The target was an extracellular repeat protein of the HAF family from Kibdelosporangium aridum, possibly a single domain of the full protein.

Target sequence: MITGTVQQGSVSYAVRWERNGSITKLDALPGGQSAEGTEINDTGMIVGWSLDAGGESRPVRWAADGSVTDLGVLRGHVWGYAEAVSNNGMAVGRSIGTNVRGVRWSR

The site lay mostly on strands, which presented the aromatic W49, W79 and Y81, the aliphatic L51, the charged E36, E56 and R94, and the polar Q7 and S12. Loops added S10, Q33, A53 and G54. The binder was a 115-residue nanobody, numbered here sequentially along the chain rather than by an antibody convention.

Starting design: QVQLQESGGGLVQPGGSLRLSCAASGSISSLRGTGWYRQPPGKQREWVATILSSGGIAYADSVKGRFAISRDNAKNTVYLQMNDLKPEDTAVYYCNANSRSYRSWGQGTQVTVSS

Predicted complex (target, then binder):
Amino acid sequence: MITGTVQQGSVSYAVRWERNGSITKLDALPGGQSAEGTEINDTGMIVGWSLDAGGESRPVRWAADGSVTDLGVLRGHVWGYAEAVSNNGMAVGRSIGTNVRGVRWSR
Amino acid sequence: QVQLQESGGGLVQPGGSLRLSCAASGSISSLRGTGWYRQPPGKQREWVATILSSGGIAYADSVKGRFAISRDNAKNTVYLQMNDLKPEDTAVYYCNANSRSYRSWGQGTQVTVSS
């Protein structure tokens, strides 16, 4: 299984390419208008980012069933990205505000 | 860090149009995204529109269908075309730029919509 981003007009959305060749669209956060998939693990979990309803990039995780979770950023920070995910579901990425910090999210 | 300068604000009648420009001191193609915010009189700054490095675009509900964000990477400039302007669009408009490590803001340009 592979993840990536498909642009359709002015909208970007995250996808999973299934083993049978089909494409599954992954929803952005509620009110979000664009999202990108960055990495997938062996169980089909995907991490990346999604805009939220206020136009901020949020680090997110998509479960194998396609459900999206806002992973959150550090207190006082504004936006972030999830960049990698392990087969155990631990994610890593960035949290950004007045500074930048590496962040780890547990399953 | 990139520096940003807005221009194109002014006084306009309801129903009119304006185009805002945001000139960047460096390459905008290397940024994660750029956007527009506004601060109406007596209110908190609110998001207006975003254009991502990927080309993804998003708008606040209050401006969707009336405003269009675009960019010209060769000129390092982001635009906000504002059509069908209403009195509630009166605000100081700020552009911003998001990099991998910082967010920069312009100093703002005033838009006043009044009959």
């Amino acid at each position: 299984m592979i993840t990536g981003t498909v642009q359709q007009g002015s909208v970007s959305y995250a996808v999973r390419w299934e083993r049978n060749g089909s494409i599954t669209k992954l929803d952005a956060l509620p009110g979000g208008q664009s999202a990108e998939g960055t990495e997938i693990n062996d169980t089909g979990m995907i991490v990346g980012w999604s805009l939220d309803a206020g136009g901020e990039s949020r680090p997110v995780r998509w479960a194998a069933d396609g459900s999206v979770t806002d992973l959150g950023v550090l207190r006082g920070h504004v936006w972030g990205y999830a960049e990698a995910v392990s087969n155990n579901g631990m994610a890593v990425g960035r949290s950004i505000g007045t500074n930048v910090r590496g962040v780890r999210w547990s399953r | 860090q990139v520096q940003l300068q807005e221009s194109g604000g002014g006084l306009v009648q309801p129903g009119g149009s304006l185009r805002l420009s945001c000139a960047a001191s460096g390459s905008i193609s290397s940024l994660r995204g750029t956007g527009w915010y506004r601060q109406p009189p007596g209110k908190q700054r609110e998001w207006v529109a975003t254009i991502l490095s990927s080309g993804g675009i998003a708008y606040a509900d209050s401006v969707k269908g009336r405003f269009a964000i675009s960019r010209d990477n060769a000129k390092n400039t982001v635009y906000l075309q504002m059509n069908d302007l209403k009195p509630e669009d009166t605000a100081v408009y700020y552009c911003n730029a998001n990099s991998r490590s910082y967010r920069s803001w312009g100093q703002g340009t005033q838009v006043t919509v009044s009959s």

All structures and binding effects here were computed, and would need confirming by experiment. Each variant was built on the working design, the best one up to that point, and compared with it.

The first variant was A58P, in the binder's CDR2, where alanine rested against target Q33. The replacement was predicted to hurt binding and was dropped. Proline kept that contact and reached target L51, and binder Y37 settled against target E56, but binder I57 lost its packing against target S10. The rigid ring may have disturbed the neighboring backbone.

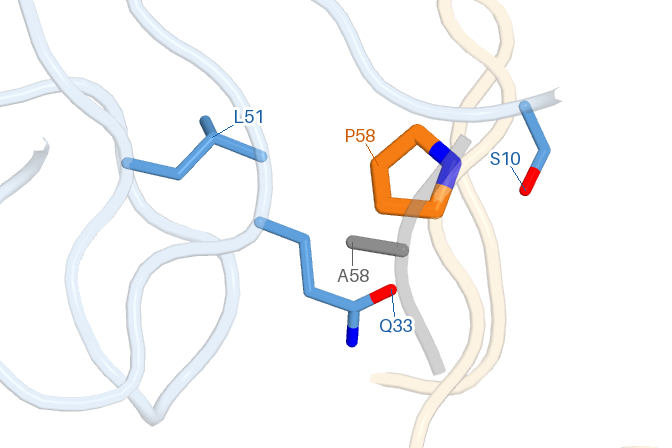
A58P near target S10, Q33 and L51, with the old side chain gray, the new one orange and target residues blue. Here and below, any dashes link polar atoms that lie close in one sampled model; the description keeps to bonds found in a majority of the models.

R32F+R100E changed a CDR1 arginine that lay against target Y81 and a CDR3 arginine close to the like charge of target R94. The predicted binding outcome was a wash, so the working design stood. F32 spread across target W49, S57 and Y81, and E100 formed a salt bridge with target R94. Both looked chemically sensible, and the contacts did not explain why no gain followed.

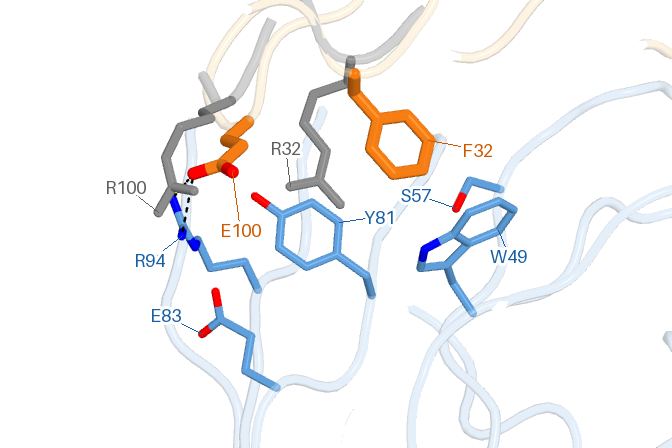
R32F and R100E with target W49, S57, Y81, E83 and R94.

G33K+S101D replaced a CDR1 glycine with no steady target contact and a CDR3 serine that only grazed target I96 and V100. Predicted engagement improved, and this became the working design. K33 reached out to hydrogen bond with the backbone of target G55, while D101 formed a salt bridge with target R94 and leaned on target V100. Each put a polar partner where little had been touching, which probably helped, though the credit could not be divided.

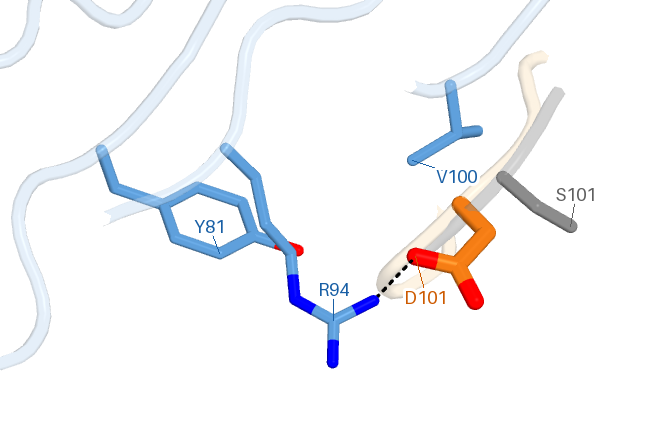
S101D with target Y81, R94 and V100.

In I57V+Y102V, the original CDR2 isoleucine lay against target S10 and shared a backbone hydrogen bond with it, while the CDR3 tyrosine brushed target W79. According to the prediction, the binder became no better or worse at holding the target, and the pair was not kept. V57 preserved both interactions and V102 remained marginal, suggesting that neither larger side chain had contributed much.

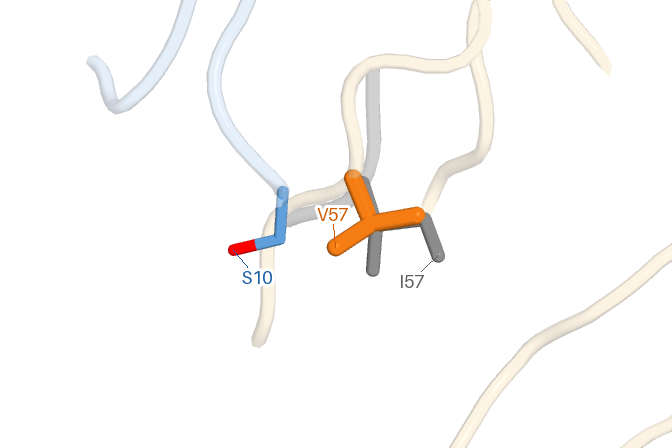
I57V beside target S10.

S54P+R103E altered a CDR2 serine, by then hydrogen bonded to target S12, and a CDR3 arginine that formed a salt bridge with target E56 and lay against target W79. The pair was predicted to leave a far poorer binder and was discarded. The variant could not be placed reliably on the target. Proline removed a hydroxyl and constrained the loop, and glutamate presumably faced the like charge of target E56; either could have been responsible.

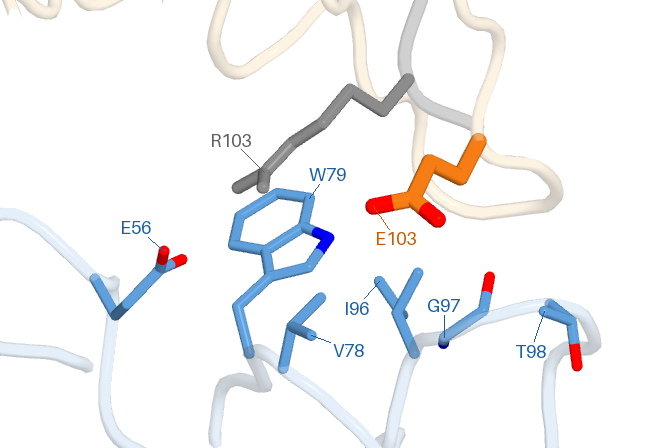
R103E with target E56, V78, W79, I96, G97 and T98.

I57L returned to the binder isoleucine that paired with target S10. The computed outcome for engagement was essentially no change, and isoleucine stayed. Leucine kept the same packing and backbone hydrogen bond, so the branching of the side chain seemed unimportant.

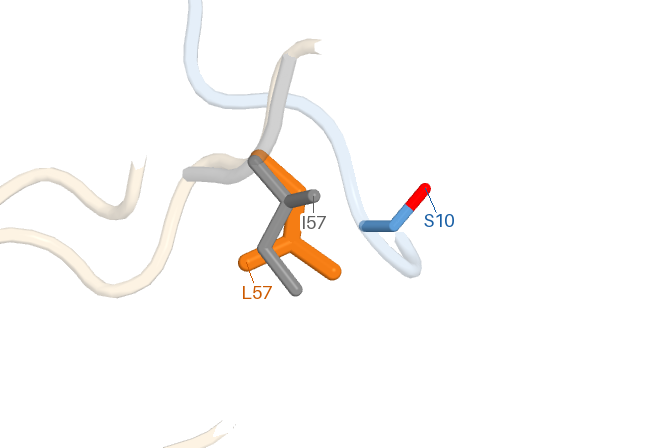
I57L beside target S10.

G55D+D101G changed a CDR2 glycine that skimmed target Q7, S10 and S12, along with the aspartate bridged to target R94. The pair was predicted to weaken binding and was set aside. The backbone of D55 hydrogen bonded to target Q7, and binder T50 met target L51, but G101 retained only faint contact with target R94, I96 and V100. Losing the salt bridge was a plausible cause, although a side chain at binder position 55 might also have strained CDR2.

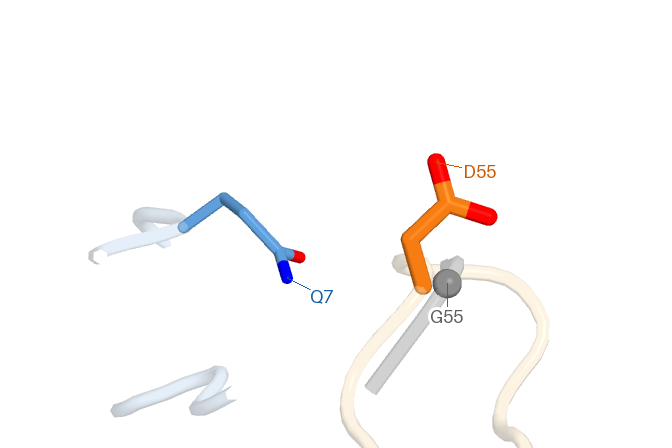
G55D beside target Q7.

A58R put a long, charged residue in place of the binder alanine against target Q33. Relative to the working design, the predicted result was a loss, so alanine remained. Arginine still touched target Q33 and hydrogen bonded to the backbone of target G31, but the backbone of binder Y59 lost its bond to target Q33. As with proline, a gain at position 58 came at a neighbor's expense, suggesting little room for more than alanine.

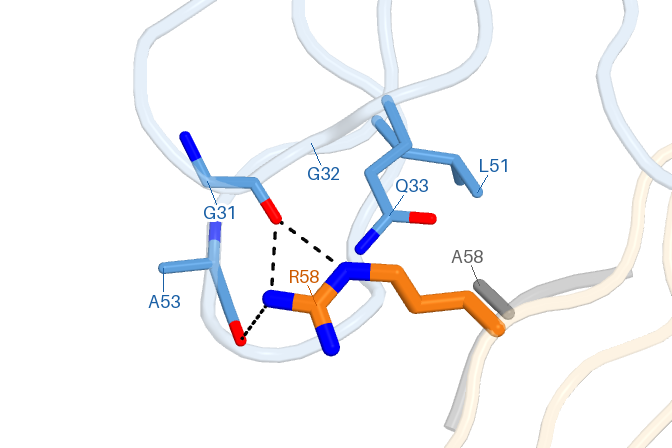
A58R with target G31, G32, Q33, L51 and A53.

L52G+A58N combined another replacement of that alanine with one at the CDR2 leucine nestled against target W49 and L51. Modelled engagement fell sharply, and neither replacement was carried forward. No trustworthy bound arrangement emerged. Stripping the leucine probably left a hydrophobic patch uncovered and loosened the loop, though the asparagine's share could not be separated.

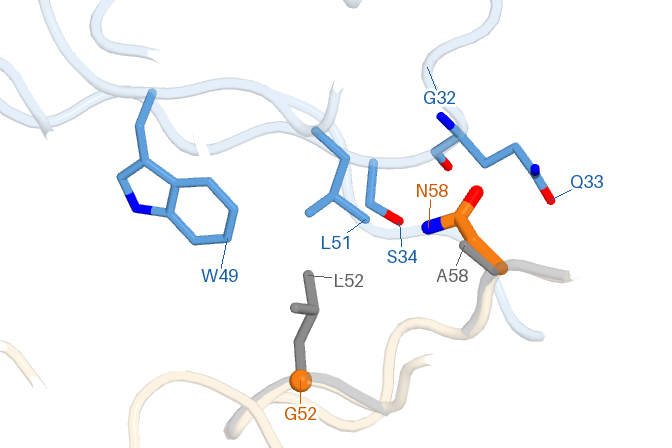
L52G and A58N, laid onto the earlier design's pose, with target G32, Q33, S34, W49 and L51.

R32P+R103Y replaced the binder arginine against target Y81 and the one that engaged target E56 and W79. According to the prediction, the binder held the target less well, and both arginines stayed. P32 made no steady contact, and Y103 lay against target V78 and G97 instead of the arginine's partners. Binder T50 and R100 picked up target L51 and Y81, respectively, but apparently could not make up for the lost salt bridge and packing.

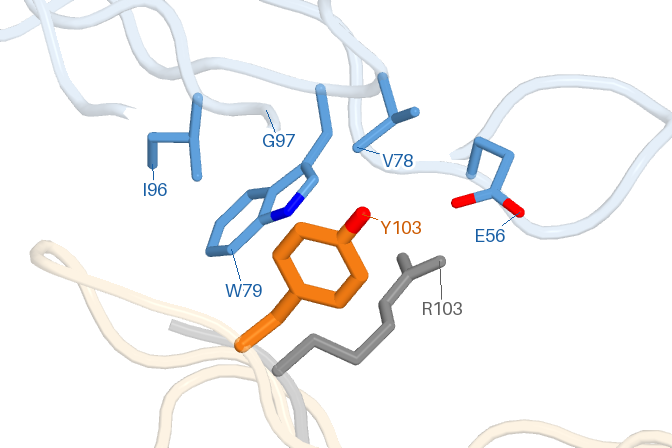
R103Y with target E56, V78, W79, I96 and G97.

A58N+D101S changed the binder alanine beside target Q33 and reverted the aspartate that met target R94 and V100. Against the working design, this was predicted to be a poorer binder, and it was dropped. N58 hydrogen bonded to the backbone of target Q33 and touched both that residue and target L51, while S101 merely brushed target I96 and V100. The result again fitted a useful role for D101, but other replacements of A58 had lost ground by themselves, so the cause remained ambiguous.

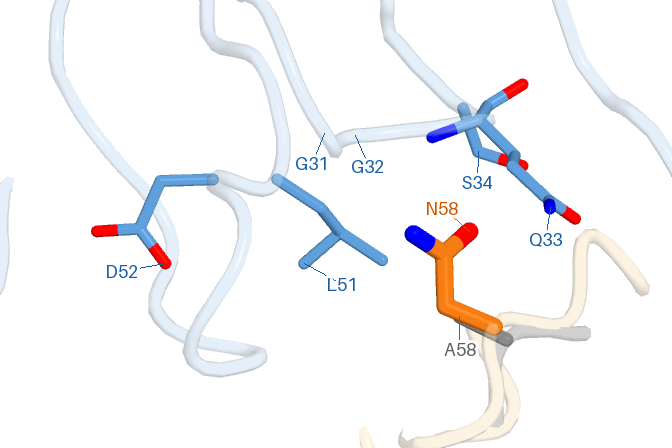
A58N with target G31, G32, Q33, S34, L51 and D52.

Y59T shortened a CDR2 residue whose backbone hydrogen bonded to target Q33. The predicted outcome was no real change, and tyrosine was retained. Threonine made the same bond, as one would expect of a main-chain interaction, so the ring seemed dispensable.

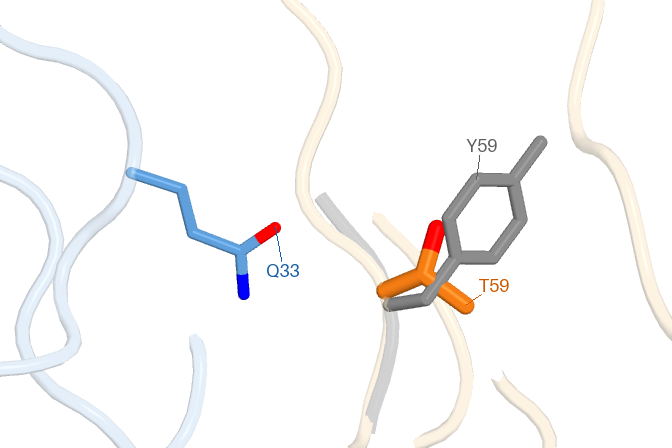
Y59T beside target Q33.

N98K+R103N altered two CDR3 residues that lay against target W79, the arginine also pairing with target E56. The replacements were predicted to hurt binding severely and were discarded. The modelling found no convincing placement for this variant. Asparagine could not supply the arginine's charge or reach, and lysine may have fitted poorly beside the tryptophan. Every variant lacking R103 had lost ground, though each carried a second replacement.

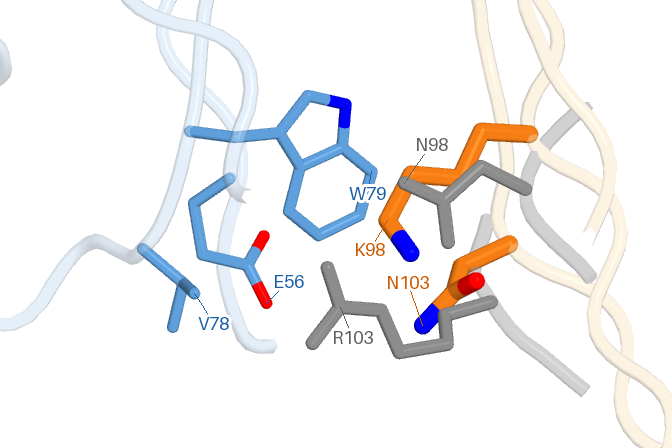
N98K and R103N with target E56, V78 and W79.

G56S added a small side chain to a CDR2 glycine whose backbone hydrogen bonded to target S12. The computed binding outcome was about even, and glycine stayed. Serine bonded to target Q7 and S12, but binder S54 lost its own bond to target S12, which looked like an exchange of similar value.

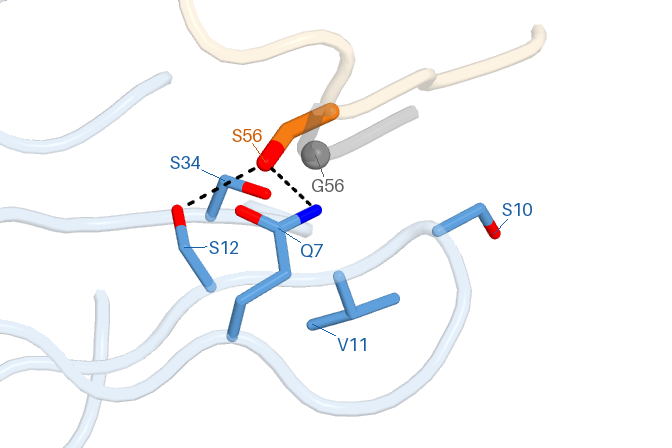
G56S with target Q7, S10, V11, S12 and S34.

G56H placed a ring at the same binder glycine, next to target S12. Predicted engagement was reduced, and the working design stood. Histidine also bonded to target Q7 and S12, and pressed against both, again at the cost of the binder S54 bond. In addition, binder L52 lost target L51, and binder I57 lost its backbone bond with target S10. The ring's bulk probably shifted CDR2 in a way that serine had not.

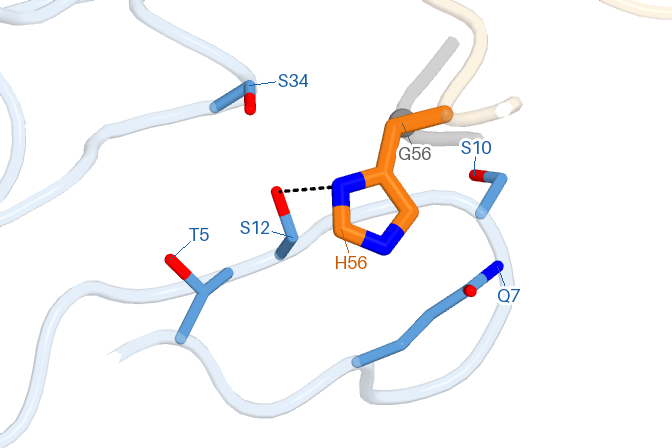
G56H with target T5, Q7, S10, S12 and S34.

N98D swapped the amide of the CDR3 asparagine against target W79 for a carboxylate. According to the prediction, the binder became better at holding the target, and this became the working design. D98 kept the tryptophan contact but sat near the like charge of target E56, so the contacts did not explain the gain. One speculation was that the acid helped organize nearby positive side chains of the binder.

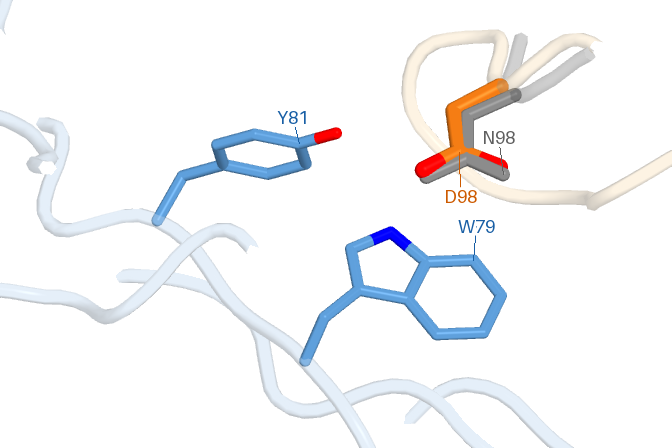
N98D with target W79 and Y81.

I57Y introduced an aromatic residue at the binder isoleucine paired with target S10. It was predicted to leave binding about unchanged and was not adopted. Tyrosine kept the packing and the backbone bond, as valine and leucine had, suggesting that the main chain mattered most here.

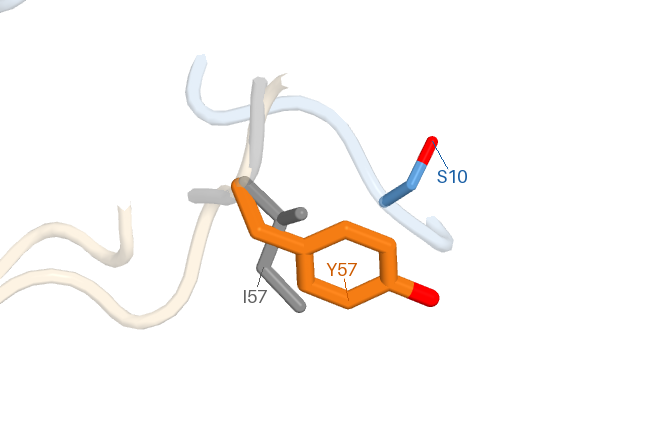
I57Y beside target S10.

The best design overall carried G33K+N98D+S101D. It was predicted to bind far better than the start, with moderate confidence in the modelled interface. In that model binder K33 also lay against target L51, while the salt bridge from binder D101 was not among the listed contacts, so its role remained uncertain.

Final design: QVQLQESGGGLVQPGGSLRLSCAASGSISSLRKTGWYRQPPGKQREWVATILSSGGIAYADSVKGRFAISRDNAKNTVYLQMNDLKPEDTAVYYCNADSRDYRSWGQGTQVTVSS

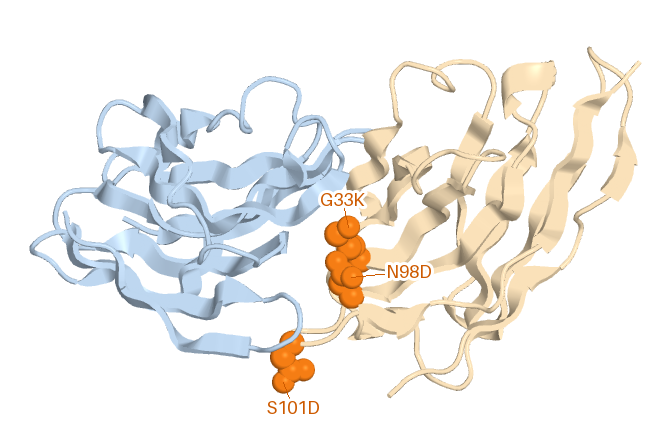
The final complex, with the target pale blue, the binder pale orange and the side chains that differ from the start as orange spheres.

For this target, the predictions favored a closely fitted CDR2, with hydrophobic L52 over target W49 and L51, the S54 hydroxyl toward target S12 and E36, and backbone bonds from binder positions 55, 56, 57 and 59 to target Q7, S12, S10 and Q33, respectively. Binder positions 57 and 59 tolerated the side chains tried, whereas 56 suited glycine or serine and 58 did best as alanine. Framework Y37 and W47 were never varied, and met target E56 and the G54 and G55 stretch, respectively.

Elsewhere, the predictions favored a long, positive side chain at binder position 103 for target E56 and W79, aspartate at 98 beside that tryptophan, and a sizeable residue at 32 against target Y81. They also favored the combination of lysine at 33, reaching the target G55 backbone, with aspartate at 101, near target R94. They argued against proline or bulk at 58, bulk at 56 and, on the evidence of paired replacements only, giving up L52, S54, D101 or R103. Above all, they disfavored new CDR2 contacts that cost the loop its existing backbone bonds.